# Variants of an antibody Fv designed against PRTRC system protein C

A loop tyrosine, flanked by a phenylalanine and a proline, is the most distinctive residue of the site examined here on PRTRC system protein C from Acidithiobacillus. All structures and binding effects below are computed, and none is measured.

Target sequence (possibly a single domain): MQEAMQMKFMYNGVELPAPEGATPAQVKDDLAAAFYPELNTAEIRGPRIEGNTMVYEFVRAAGTKGKGGH

Starting Fv: VH: QVQLVQSGGEVKKPGASVKVSCKASGYTLTRGAVSWVRQAPGQGLEWMGWILLGRSFAKYAQKVQGRVSMTIDTHTSTANMELRSLRSDDTAVYYCAKIVGVEDSSGGYHRQDVWGQGTTVTVSS VL: DVVMTQSPLSLPVTLGQPASISCRSSQSLVDSNGNTSLSWFQQRPGQSPRRLIYKNSNRLSGVPDRFSGSGSGTDFTLKISRVEAEDVGVYYCMQNMPFLSTFGGGTKVEIK

The prefixes H: and L: mark the antibody's heavy and light chains, each numbered sequentially, and unprefixed residues belong to the target. Each mutant is built on and compared with the baseline, the best design so far. The first baseline is the starting Fv, which has no reliably predicted binding mode.

## 1. H:Phe57Leu

The H:Phe57Leu change seems to hurt predicted binding. It replaces an aromatic ring in CDR-H2 with a smaller aliphatic group. Neither version docks convincingly, so no particular contact can be blamed.

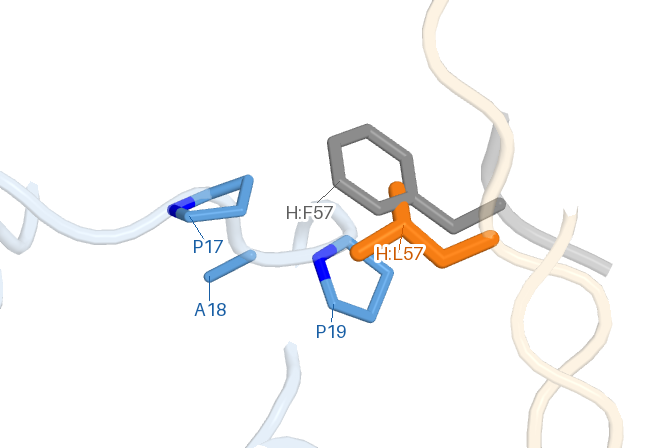
H:Phe57Leu near Pro17, Ala18 and Pro19, with the old side chain gray, the new one orange and target residues blue. Only one of the repeated predictions is pictured each time, with dashes for its possible hydrogen bonds; only those that persist from model to model count as bonds in the text.

## 2. H:Arg31Tyr and L:Ser32Thr

Following H:Arg31Tyr and L:Ser32Thr, predicted binding is reduced. CDR-H1 trades a positive charge for a ring, and CDR-L1 gains a methyl group. The pose stays uncertain, and the two effects cannot be separated.

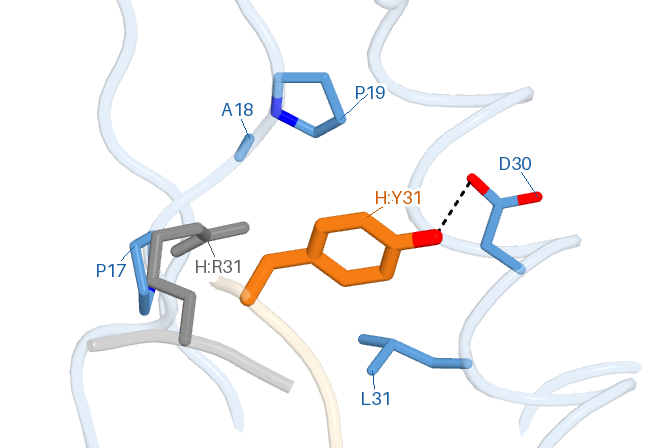
H:Arg31Tyr near Pro19, Asp30 and Leu31, with the old binder superposed on the new pose.

## 3. L:Phe99Tyr

L:Phe99Tyr merits a look because it impairs modelled binding. The added hydroxyl makes this CDR-L3 ring more polar, but there is no dependable interface in which to trace the cost.

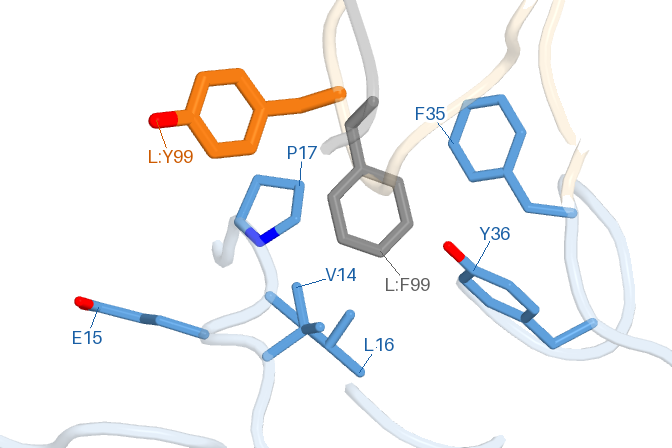
L:Phe99Tyr near Val14, Leu16, Phe35 and Tyr36.

## 4. H:Arg55Lys and L:Phe99Asn

Together, H:Arg55Lys and L:Phe99Asn appear to weaken predicted binding. The first keeps a positive charge in CDR-H2, while the second replaces a hydrophobic ring with a small amide. Docking remains too uncertain to implicate either.

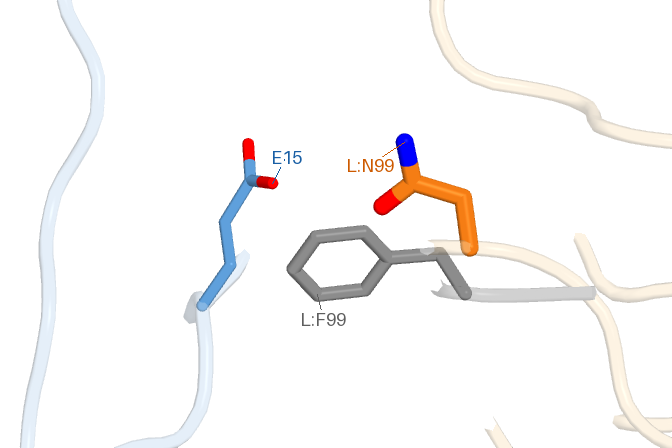
L:Phe99Asn near Glu15, with the old binder superposed on the new pose.

## 5. H:Gly32Leu and L:Phe99Trp

After H:Gly32Leu and L:Phe99Trp, computed binding declines. Both add bulk, and losing glycine also restricts the CDR-H1 backbone. Crowding is conceivable, although no reliable pose supports that reading.

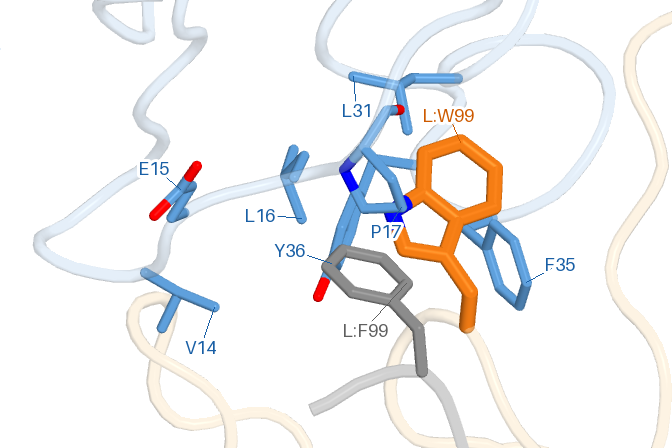
L:Phe99Trp near Leu16, Leu31, Phe35 and Tyr36.

## 6. H:Arg55Asp and L:Asp31Phe

The H:Arg55Asp and L:Asp31Phe pair is of interest because it lowers predicted binding. It reverses a charge in CDR-H2 and exchanges one in CDR-L1 for a ring. The Fv still has no settled placement.

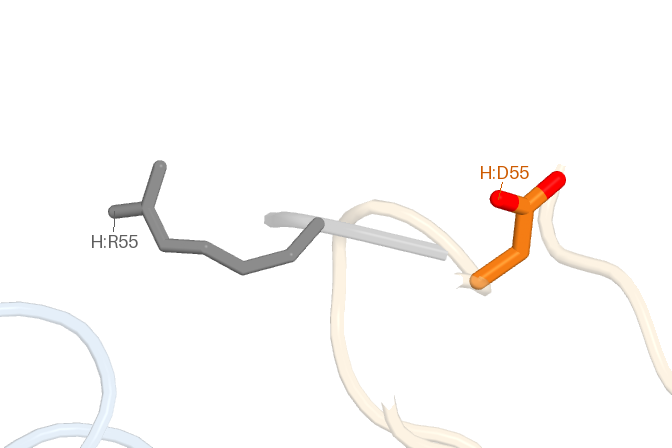
H:Arg55Asp, with the old binder superposed on the new pose and no target residue close enough to draw.

## 7. H:Phe57Val and L:Phe99Leu

The H:Phe57Val and L:Phe99Leu changes seem to hurt modelled binding. Both positions stay hydrophobic but lose aromatic surface. This may leave less area for packing, though no trustworthy contacts confirm it.

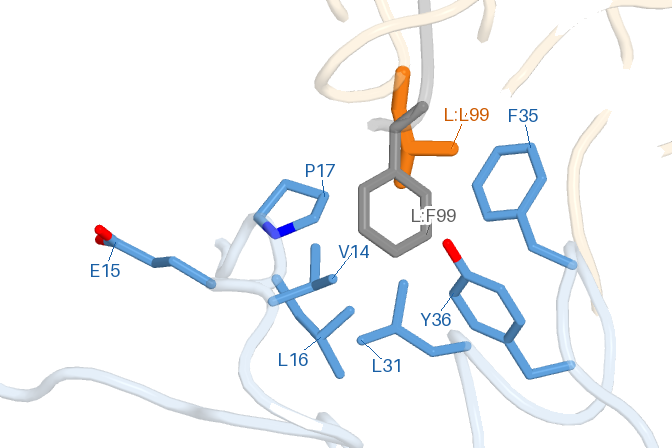
L:Phe99Leu near Val14, Leu16, Leu31 and Tyr36.

## 8. H:Arg31Ala

Following H:Arg31Ala, predicted binding falls. Like the earlier tyrosine, alanine removes the positive charge, this time with no accompanying change. Arginine thus seems useful here, although the pose remains unresolved.

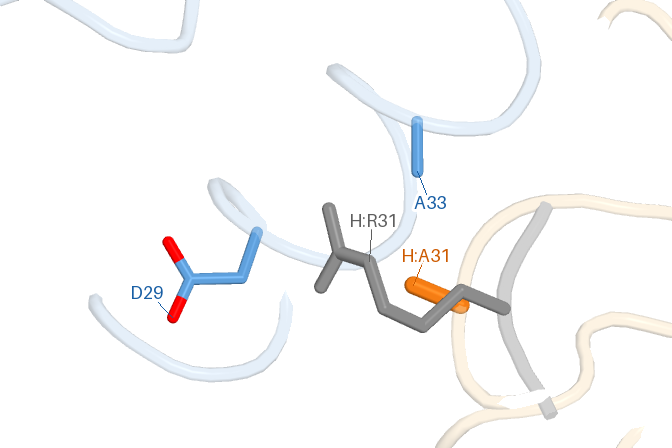
H:Arg31Ala near Asp29 and Ala33.

## 9. H:Gly32Pro and H:Phe57Pro

H:Gly32Pro with H:Phe57Pro deserves a look, as it impairs computed binding. Each proline constrains its loop and removes a backbone hydrogen-bond donor. With no credible docking, the cause stays open.

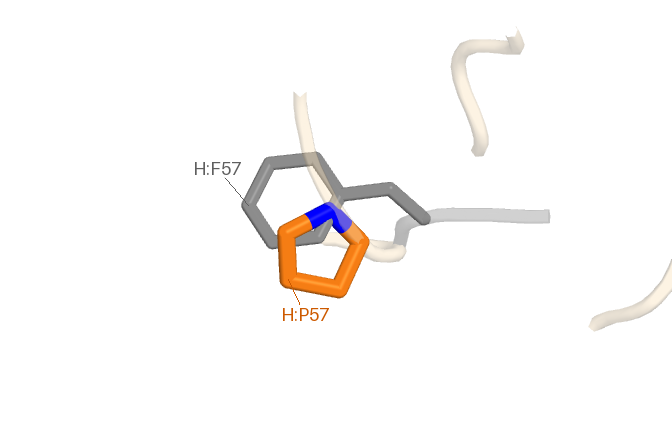
H:Phe57Pro, with the old binder superposed on the new pose and no target residue close enough to draw.

## 10. L:Phe99Gly

The L:Phe99Gly change appears to hurt predicted binding. It removes the side chain entirely, and the pose is again uncertain. Phenylalanine seems preferred here, although only the tyrosine and glycine mutants test this position alone. The starting Fv remains the baseline.

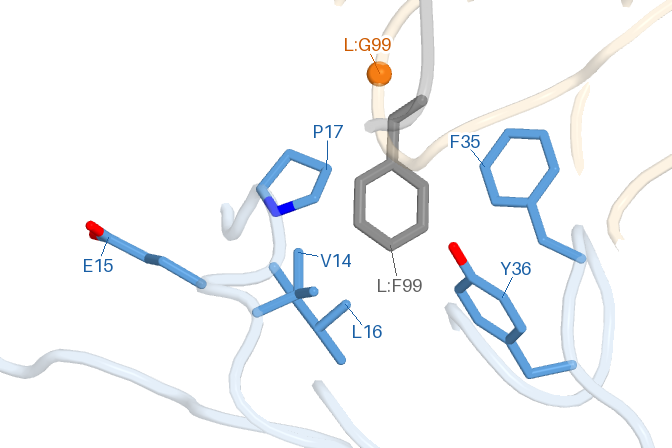
L:Phe99Gly near Val14, Leu16, Phe35 and Tyr36.

## 11. L:Asn33Ala and L:Ser37Tyr

Following L:Asn33Ala and L:Ser37Tyr, predicted binding is enhanced, and a defined pose emerges. In CDR-L1, L:Ala33 rests against Asn12 and L:Tyr37 against Tyr36, both target loop residues. A tyrosine ring plausibly offers Tyr36 a packing surface that serine cannot, but the credit belongs to the pair. Both changes enter the baseline.

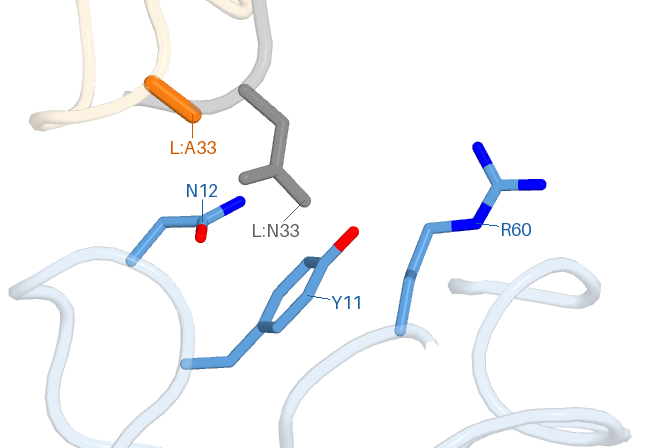
L:Asn33Ala near Tyr11, Asn12 and Arg60.

## 12. H:Arg55Tyr and L:Ser32Glu

H:Arg55Tyr with L:Ser32Glu is worth examining because it impairs modelled binding. In the baseline, H:Arg55 lies against Pro19, Ala22 and Asp30 and forms a salt bridge with Asp30. L:Ser32 hydrogen-bonds to the Asn12 backbone through both its main chain and its side chain. The mutant has no reliable pose. Either larger replacement group, the ring or the carboxylate, might fit poorly, and neither change is kept.

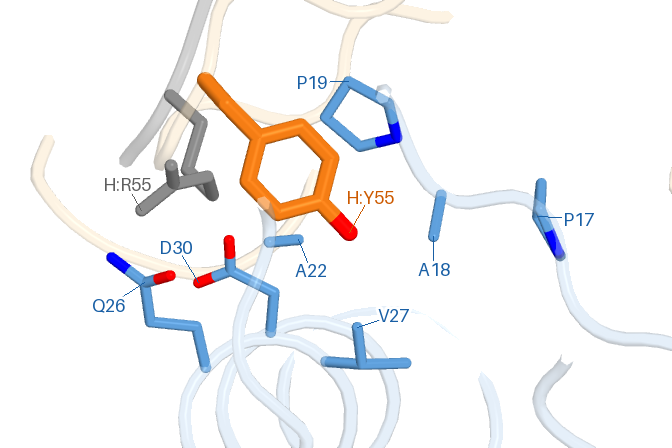
H:Arg55Tyr near Pro19, Ala22, Gln26, Val27 and Asp30.

## 13. H:Arg55Val

The H:Arg55Val change seems to help predicted binding, despite giving up the Asp30 salt bridge. Valine keeps the contacts with Pro19 and Ala22, adds Gln26 and Val27 on the helix, and hydrogen-bonds to Asp30 through its backbone.

The pose shifts as well. The backbones of H:Gly32 and H:Gly54 now bond to Asp30, and H:Leu52 meets Leu31. In exchange, H:Trp50 leaves Pro17, H:Arg111 leaves Pro37, and the L:Ser32 side chain loses its bond to the Asn12 backbone.

A compact, nonpolar side chain probably lets the heavy-chain loops settle around Asp30. This fits the poorer results with lysine, aspartate and tyrosine, though each came with a second change. Valine joins the baseline.

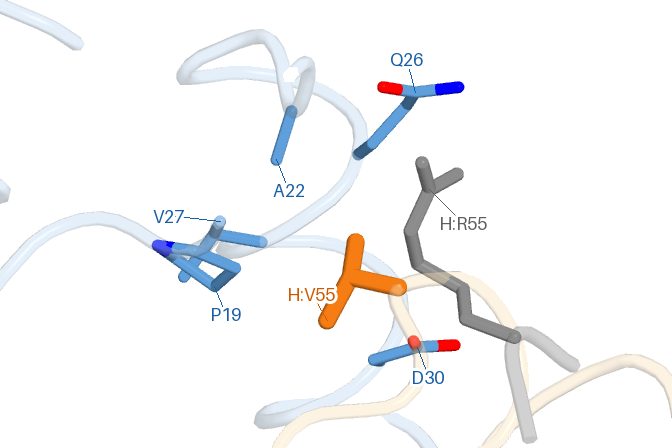
H:Arg55Val near Pro19, Ala22, Gln26, Val27 and Asp30.

## 14. L:Asn35Leu

After L:Asn35Leu, computed binding is enhanced. The CDR-L1 asparagine touches Glu38, whereas leucine reaches both Glu38 and Arg60. Although these residues are charged, their side chains have hydrocarbon stems that likely suit a nonpolar neighbour. The change is carried forward.

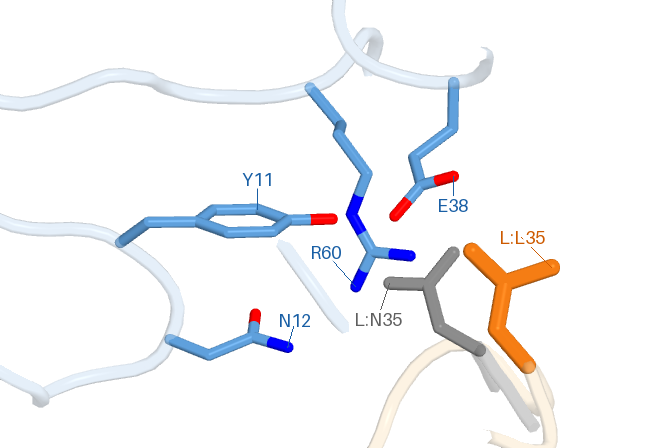
L:Asn35Leu near Tyr11, Asn12, Glu38 and Arg60.

## 15. H:Tyr109Thr and L:Asn56Gly

H:Tyr109Thr with L:Asn56Gly merits a look because it improves predicted binding. Neither position, in CDR-H3 and CDR-L2 respectively, contacts the target consistently before or after. Elsewhere, H:Arg31 gains contact with Asp29. The smaller side chains may act indirectly through loop shape, but the contacts do not establish how, or which change matters. Both are retained.

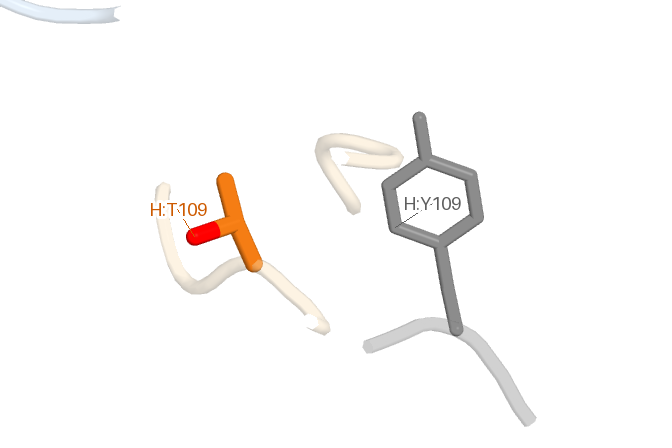
H:Tyr109Thr, with the old binder superposed on the new pose and no target residue close enough to draw.

## 16. H:Leu53Asn

The H:Leu53Asn change seems to hurt modelled binding. In CDR-H2, the leucine backbone hydrogen-bonds to Asp30, whereas asparagine only grazes that residue. Since the bond comes from the main chain, the leucine side chain may serve to hold the loop in register. Leucine stays.

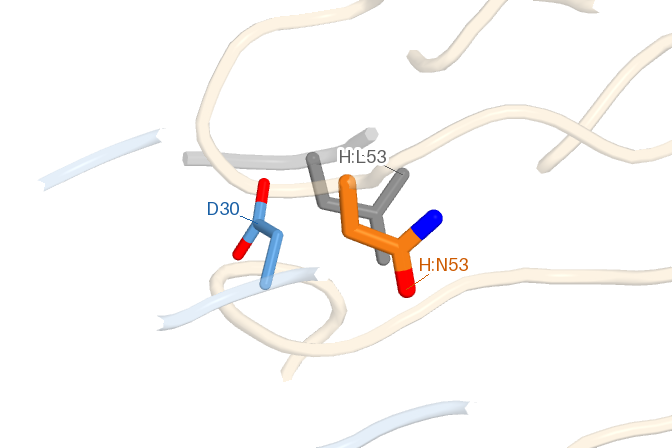
H:Leu53Asn near Asp30.

## The resulting design

The best design overall is mutant 15, which carries H:Arg55Val, H:Tyr109Thr, L:Asn33Ala, L:Asn35Leu, L:Ser37Tyr and L:Asn56Gly. Its predicted binding is far better than that of the starting Fv, although confidence in its interface is only moderate.

Final Fv: VH: QVQLVQSGGEVKKPGASVKVSCKASGYTLTRGAVSWVRQAPGQGLEWMGWILLGVSFAKYAQKVQGRVSMTIDTHTSTANMELRSLRSDDTAVYYCAKIVGVEDSSGGTHRQDVWGQGTTVTVSS VL: DVVMTQSPLSLPVTLGQPASISCRSSQSLVDSAGLTYLSWFQQRPGQSPRRLIYKGSNRLSGVPDRFSGSGSGTDFTLKISRVEAEDVGVYYCMQNMPFLSTFGGGTKVEIK

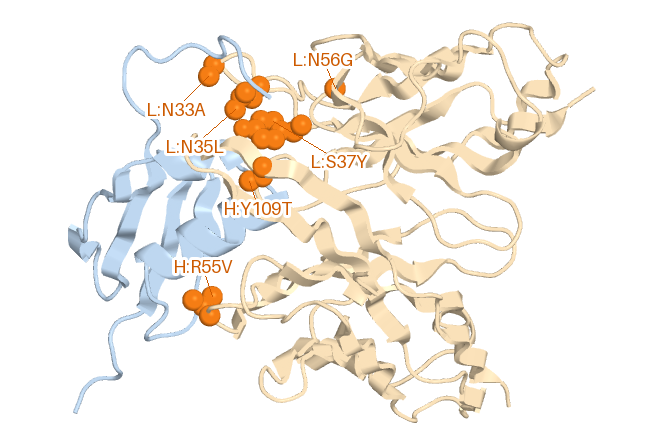
The whole final complex, with the target pale blue, the binder pale orange and side chains that differ from the start as orange spheres.

## What the predictions favor

At the target helix, the predictions favor surrounding Asp30 with backbone hydrogen bonds, supplied by H:Gly32, H:Leu53, H:Gly54 and H:Val55. A compact hydrophobic residue at H:55 does better than an arginine salt bridge. Positive charge suits H:31, where arginine pairs with Asp29, while H:Arg111 bonds to the backbones of Ala32 and Ala33.

The target's nonpolar surface is best served by aromatic rings. L:Phe99 contacts Tyr11, Val14, Glu15, Leu16, Leu31 and Tyr36, H:Phe57 covers Leu16, Ala18 and Pro19, and H:Trp50 meets Leu16 and Phe35. L:Tyr37 combines packing against Tyr36 with hydrogen bonds to Tyr11, Asn12 and Glu38.

Around Glu38 and Arg60, the models favor complementary charges, L:Lys55 and L:Asp31 respectively, with leucine at L:35 touching both target residues.

The predictions argue against replacing L:Phe99, H:Phe57 or H:Arg31, and against asparagine at H:53. On weaker evidence from paired changes, they also discourage bulk or proline at H:32, an aromatic ring at H:55 and loss of the acid at L:31.